Biochemist: The target is Rsbp-1 from Rhabditida, possibly just one domain of it: MQAVKSLVHECNAQLALFRGAVQNIGTASDGAAVRREVETTGRACFKACEAARNSILPQLRDAQGAEDANAQEWSRVASLLIGVVSMYLVEMRRCCALERTFPVPTEPCITANQITAMESLLENMENLITVHFATTEGAPEAKVTPRRRRGTSCRPQCMCSKLKTSYA

The starting binder is a nanobody of 119 residues: EVQLVESGGGLVQPGGSLRLSCAASGFTFGFFIMSWVRQAPGKGLEWVATIFGMALYIDYVDSVKGRFTISRDNAKKSLYLQMNSLRAEDTAVYYCAKLALVTMEIASRGQGTLVTVSS

Structure prediction before any mutation:
Amino acid sequence: MQAVKSLVHECNAQLALFRGAVQNIGTASDGAAVRREVETTGRACFKACEAARNSILPQLRDAQGAEDANAQEWSRVASLLIGVVSMYLVEMRRCCALERTFPVPTEPCITANQITAMESLLENMENLITVHFATTEGAPEAKVTPRRRRGTSCRPQCMCSKLKTSYA
Amino acid sequence: EVQLVESGGGLVQPGGSLRLSCAASGFTFGFFIMSWVRQAPGKGLEWVATIFGMALYIDYVDSVKGRFTISRDNAKKSLYLQMNSLRAEDTAVYYCAKLALVTMEIASRGQGTLVTVSS
Repeated sequence: MQAVKSLVHECNAQLALFRGAVQNIGTASDGAAVRREVETTGRACFKACEAARNSILPQLRDAQGAEDANAQEWSRVASLLIGVVSMYLVEMRRCCALERTFPVPTEPCITANQITAMESLLENMENLITVHFATTEGAPEAKVTPRRRRGTSCRPQCMCSKLKTSYA
Repeated sequence: EVQLVESGGGLVQPGGSLRLSCAASGFTFGFFIMSWVRQAPGKGLEWVATIFGMALYIDYVDSVKGRFTISRDNAKKSLYLQMNSLRAEDTAVYYCAKLALVTMEIASRGQGTLVTVSS
């Protein structure tokens, strides 16, 4: 458990570095050094997220249907990873949009394969927690279906570059 | 079944404050990204604020930054919006929304709570 929590903390740390680097695209500071930093921090965040997923996913599957304290703790750790990977995906998409707006002659900082890999990771996690919820929360089984994208336009349009901690 | 129930709306004078609440059930609340969206009379939906499951990632539409604060209590399965320094243009029905993790599109929303800012 403790080693796995350290992997999630590493993902969050690498994401913060990646987000900080992405903020400089299109600013007066933008240049070869910024683009290299974006690529480097993005790659580090990608590797950290894969390592955390590979460690957490089997444990979450093994805890499926259980309601003891150990299963609840794996659910909390999985929630942390989902939050980090979700934000990483948002930042990767934002990075791609910024690169299109402010193109340079070098190779892209973020590849389509990296985005697809994180999308697949989140989809696997979302499917697992949806099944887990239906079996552990006592919800009606008629609602366990494959997720489908709805073509709405109500996405967060401005993901703030600053991180903020808020607890209730 | 996913249920999201908003409360806390009402009539308030300009410059006043309101606190909106959303009670969630039917899903594992802590896993999901939650948003407040609003719909002013005769207008489309406008995104207001988003908070991720770990609550470390929060963002707001520019027009409410510094005035509104989104928060969540995962243990109580509740989402909140503290609205300060309210203006007439904040008049809208406010909806609590659960987002799809991959697409960030609204997967579910509640019935809404009406906020009217008027003297």

Where does it sit?

Structural biologist: On a largely helical surface. The structures and binding effects I describe are all computed, not measured, and numbering is sequential along each chain. The binder's Phe31, Phe52, Met54 and Met104 line the target's helical stretch from Ser75 to Val90. Binder Tyr57 reaches target Asn12, Leu15 and Met87, while the CDR1 and CDR3 loops also meet the target between Glu119 and Ile129.

Biochemist: Is predicted binding lost with G30S?

Structural biologist: No, it's gained. Gly30 in CDR1 only grazes target Ser79, whereas serine forms a hydrogen bond with it. That bond plausibly helps, though the pose also shifts. This becomes the running best.

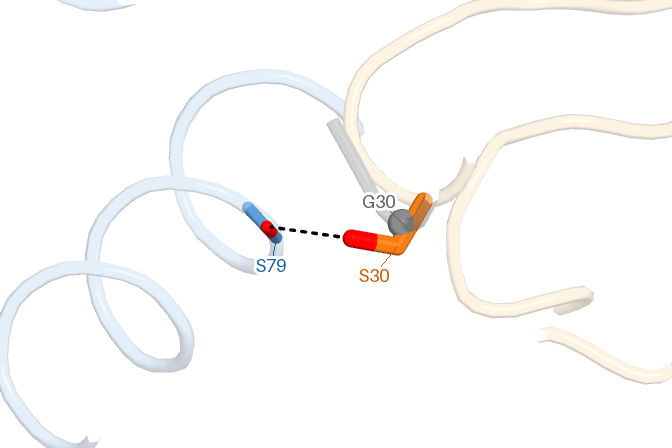
G30S beside target Ser79, with the old side chain gray, the new one orange and the target's residues blue. In every panel, a dashed line is a polar contact in that particular model; the description keeps to bonds found in a majority of the models.

Biochemist: Does Y57Q strengthen the modelled binding?

Structural biologist: No, it gets much weaker. Tyr57 in CDR2 hydrogen-bonds to target Asn12 and lies against Leu15 and Met87. Glutamine trades these for a hydrogen bond to target Arg19. Even with new packing elsewhere, that seems a poor substitute for a ring covering nonpolar side chains.

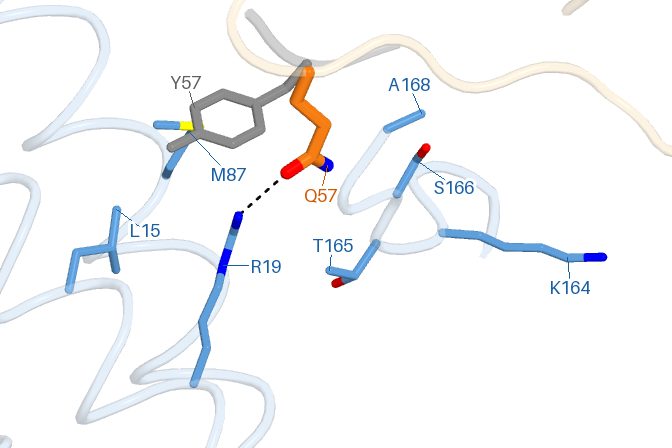
Y57Q, with target residues including Leu15, Arg19 and Met87.

Biochemist: Is M54F expected to give the target a stronger partner than the running best?

Structural biologist: No, a weaker one. Methionine and phenylalanine at this CDR2 position both rest against target Arg76, Ser79 and Leu80, so the contacts don't explain the decline.

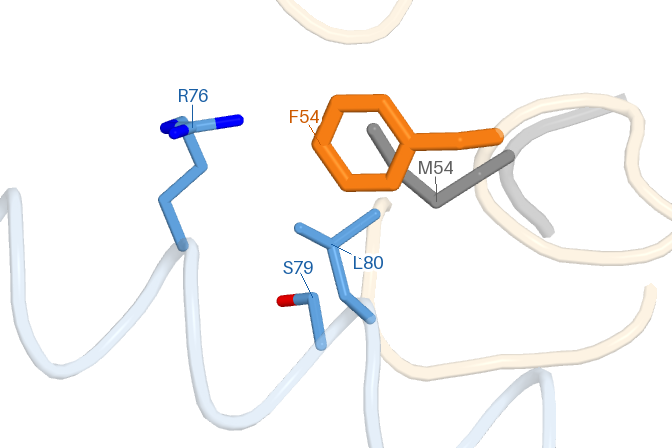
M54F beside target Arg76, Ser79 and Leu80.

Biochemist: Is binding predicted to suffer with T103Y?

Structural biologist: Yes, it declines. Thr103 in CDR3 only brushes target Arg93 and Arg155. Tyrosine does likewise and adds a faint contact with target Glu119, while binder Thr50 loses its packing against target Met159. The larger ring apparently finds nowhere to settle.

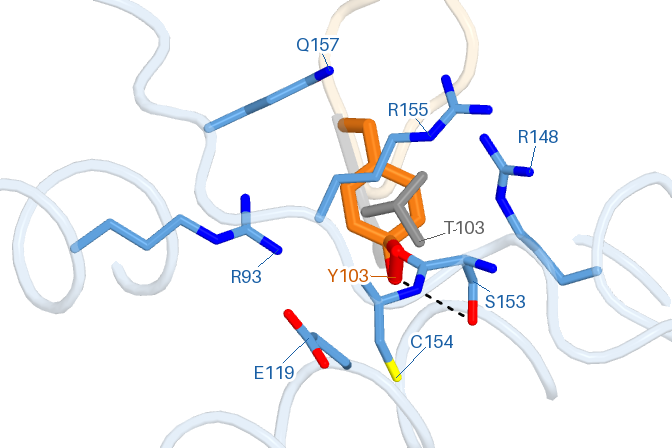
T103Y, with target residues including Arg93, Glu119 and Arg155.

Biochemist: Does M104A strengthen binding to the target?

Structural biologist: No, predicted binding gets far weaker. Met104 in CDR3 lies against target Ser86 and Val90, and alanine keeps no stable contact. Its methyl group is probably too short to reach the helix.

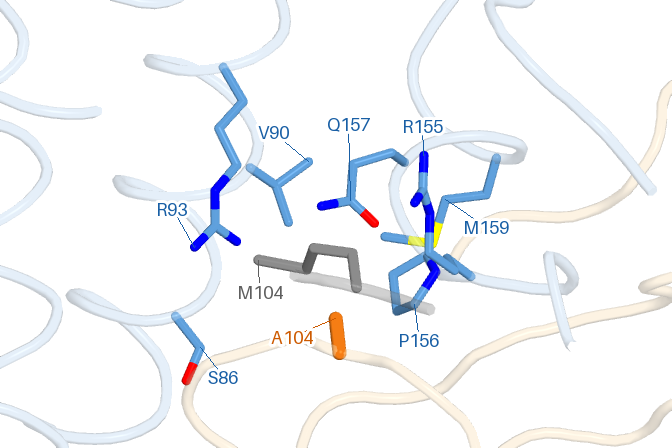
M104A, with target residues including Ser86 and Val90.

Biochemist: Does Y57I make a stronger partner than the running best?

Structural biologist: No, a far weaker one in the prediction. Isoleucine is hydrophobic but lacks the ring and hydroxyl that tyrosine presents to target Leu15, Met87 and Asn12. The variant can't be placed reliably, so its own contacts are unknown.

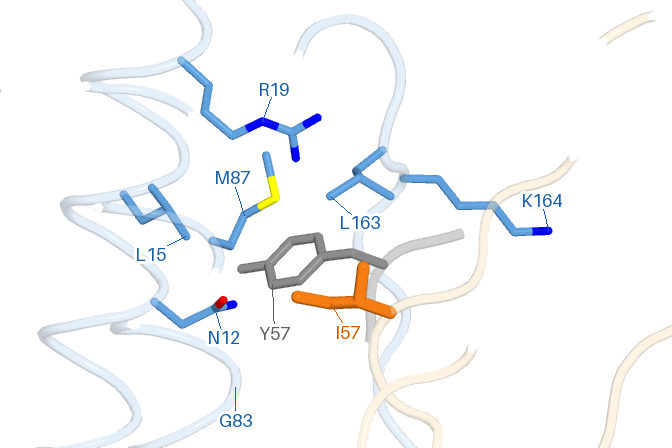
Y57I, with target residues including Asn12, Leu15 and Met87.

Biochemist: Is computed binding lost with T50Y?

Structural biologist: No, it's roughly preserved. Thr50 in CDR2 sits against target Met159, while tyrosine, in a shifted pose, just skims target Met87. The bulk seems tolerated without adding anything, and the running best keeps threonine.

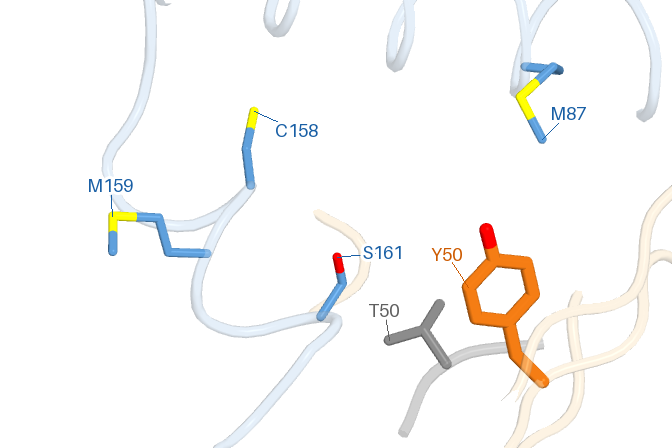
T50Y, with target residues including Met87 and Met159.

Biochemist: Does F31V tighten the predicted binding?

Structural biologist: No, it weakens it. Phe31 in CDR1 covers target Ser75, Ser79, Ile82 and Ile129. Valine retains all but Ser75, which suggests that the ring's greater reach and surface matter.

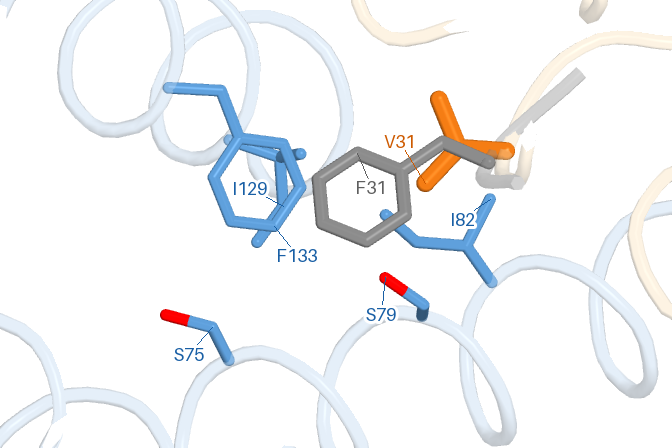
F31V beside target Ser75, Ser79, Ile82, Ile129 and Phe133.

Biochemist: Would D59N give the target a stronger partner?

Structural biologist: No, it's predicted to be far weaker. Asp59 in CDR2 has no persistent target contact in the running best, and the asparagine variant has no trustworthy placement. The edit removes a negative charge with little change in shape, but the contacts don't reveal why that costs so much.

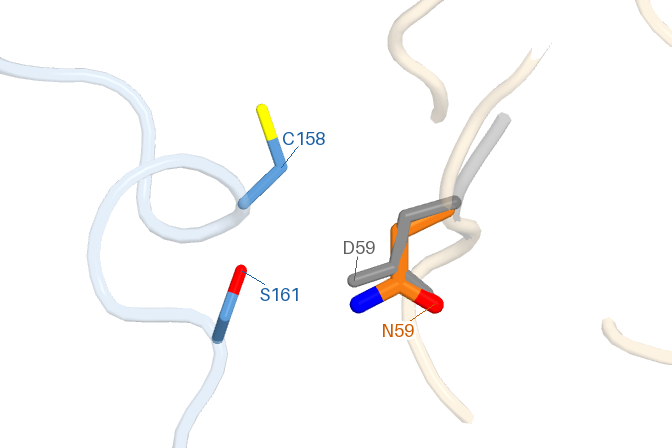
D59N laid onto the earlier design's pose, with target Cys158 and Ser161.

Biochemist: Is binding lost with G26I?

Structural biologist: Yes, modelled binding declines. Gly26 in CDR1 lightly touches target Phe133, and isoleucine finds no lasting contact. Binder Phe31 picks up target Phe133, but binder Phe32 loses target Glu126. A branched side chain may disturb a loop shape that glycine allows.

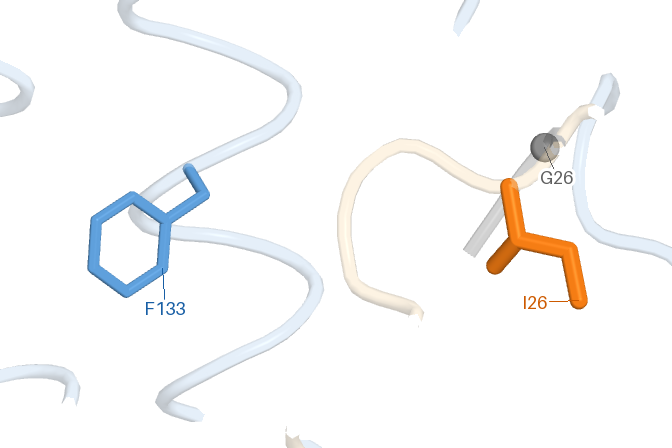
G26I, shown with target Phe133.

Biochemist: Does F52L strengthen the computed binding?

Structural biologist: No, it gets much weaker. Phe52 in CDR2 spans target Gly83, Ser86, Met87 and Met159, and leucine keeps only Gly83 and Met87. Glycine leaves a helix surface open, and a broad, flat ring probably covers it better.

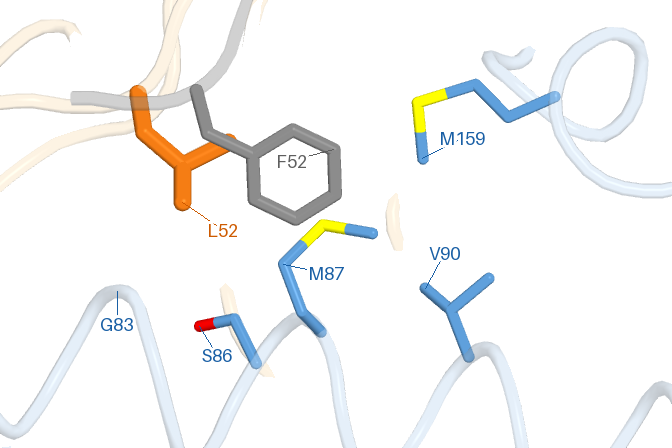
F52L beside target Gly83, Ser86, Met87, Val90 and Met159.

Biochemist: Does T28P offer the target a stronger partner than the running best?

Structural biologist: Yes, a stronger one is predicted. Thr28 in CDR1 hardly reaches target Ile129 and Phe133, whereas proline nestles against both. Its nonpolar ring likely suits that hydrophobic patch and may steady the loop. Binder Thr50 loses target Met159 and binder Met104 loses target Ser86, yet the balance is favorable, so T28P is carried forward with G30S.

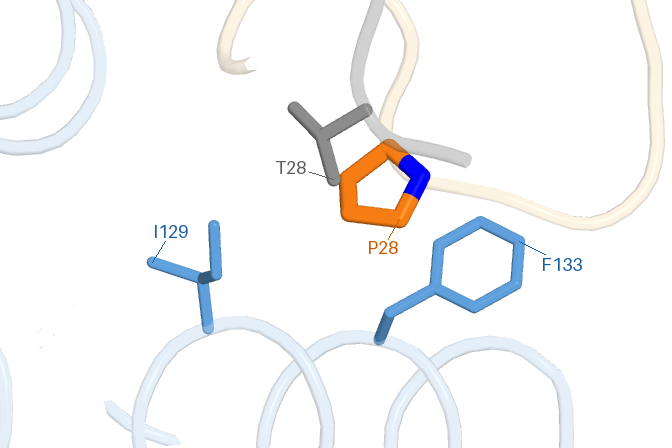
T28P beside target Ile129 and Phe133.

Biochemist: Does predicted binding drop with M54G?

Structural biologist: No, it's about the same. Methionine's packing against target Arg76, Ser79 and Leu80 dwindles to glancing contact with the latter two. Binder Ser30 also loses its backbone hydrogen bond to target Ser79. Meanwhile binder Phe52 exchanges target Gly83 for Val90, and binder Met104 gains target Ser86 and Leu89, which may compensate. Methionine stays.

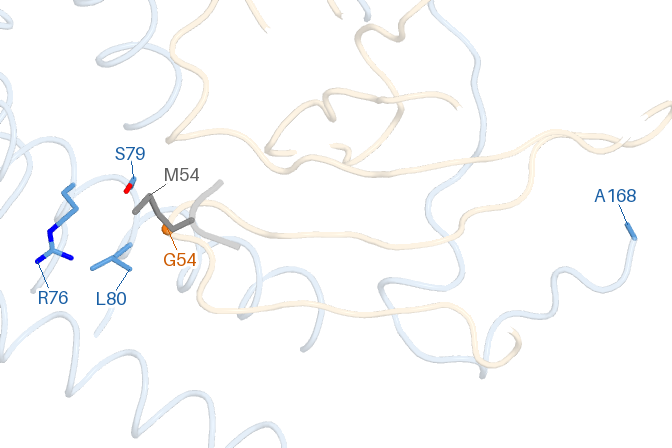
M54G, with target residues including Arg76, Ser79 and Leu80.

Biochemist: Does Y57R strengthen binding?

Structural biologist: No, it's expected to weaken. In the running best, Tyr57 hydrogen-bonds to target Asn12 and contacts Gly83, Met87 and Leu163. The arginine variant adopts a different pose, with the new residue lying against target Glu126 and hydrogen-bonding to the backbone of Glu126 and Ile129. A long, charged side chain may fit the original site poorly.

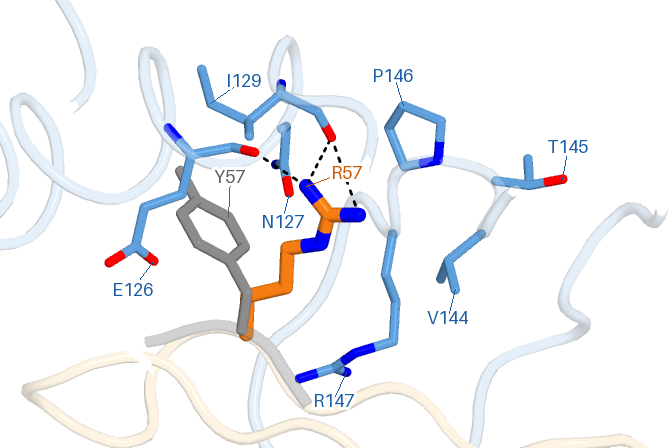
Y57R with the old binder laid onto the new pose, and target residues including Glu126 and Ile129.

Biochemist: Is Y57L predicted to make a stronger partner?

Structural biologist: No, a far weaker one. Leucine still meets target Met87 and Leu163, but loses Gly83 and the hydrogen bond to Asn12. Together with the glutamine, isoleucine and arginine trials, this suggests the position needs tyrosine's combination of ring and polar tip.

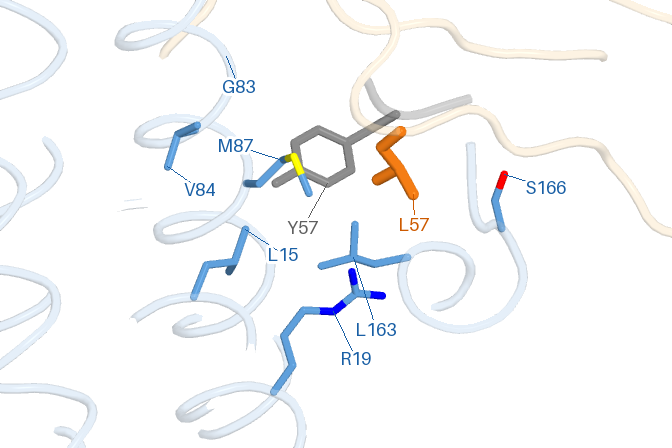
Y57L, with target residues including Gly83, Met87 and Leu163.

Biochemist: Is binding lost with G53P?

Structural biologist: No, predicted binding improves. Gly53 in CDR2 only brushes target Ser79, while proline fits against Ser79 and Gly83, plausibly filling a gap and stiffening the loop. As the pose shifts, binder Tyr57 gains target Arg19 and binder Met104 regains target Ser86. The edit is kept.

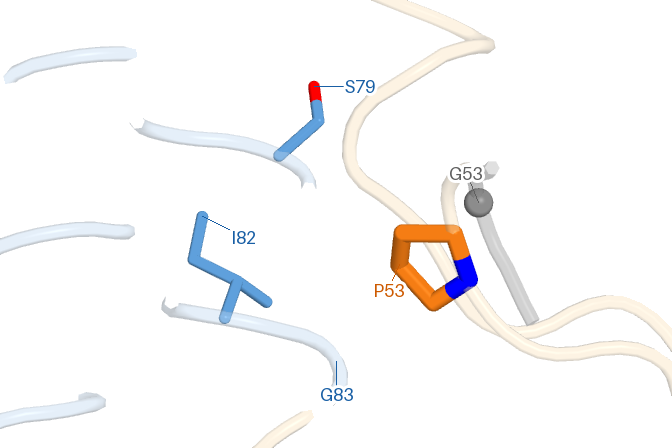
G53P beside target Ser79, Ile82 and Gly83.

Biochemist: Which design ranks best overall?

Structural biologist: The one carrying G30S, T28P and G53P. Its interface is modelled with confidence, and it's predicted to bind far better than the start. Its sequence is: EVQLVESGGGLVQPGGSLRLSCAASGFPFSFFIMSWVRQAPGKGLEWVATIFPMALYIDYVDSVKGRFTISRDNAKKSLYLQMNSLRAEDTAVYYCAKLALVTMEIASRGQGTLVTVSS

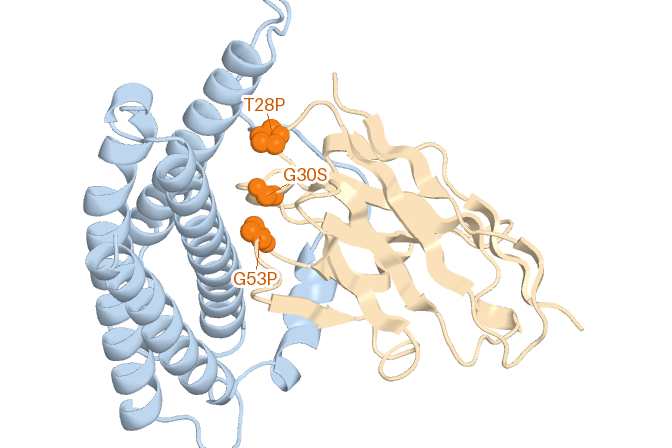
The whole final complex, target pale blue and binder pale orange, with side chains that differ from the start as orange spheres.

Biochemist: So what does this target want from a binder?

Structural biologist: The predictions favor broad packing along the target helix from Ser75 to Val90. The binder supplies it with aromatic rings at Phe31 and Phe52 and a long nonpolar side chain at Met104, while Tyr57 combines packing with a hydrogen bond to target Asn12. They also favor keeping binder Asp59, which in the final model contacts target Met159 and Leu163 and hydrogen-bonds to the latter's backbone.

Around those positions, compact binder residues fare well: serine at 30 to bond with target Ser79, proline at 28 against target Ile129 and Phe133, and proline at 53 against target Ser79 and Gly83.

The predictions argue against shrinking binder residues 31, 52 or 104, replacing Tyr57, or neutralizing Asp59. Added bulk isn't enough either: isoleucine at 26, phenylalanine at 54 and tyrosine at 103 all lower predicted binding, and tyrosine at 50 brings no gain.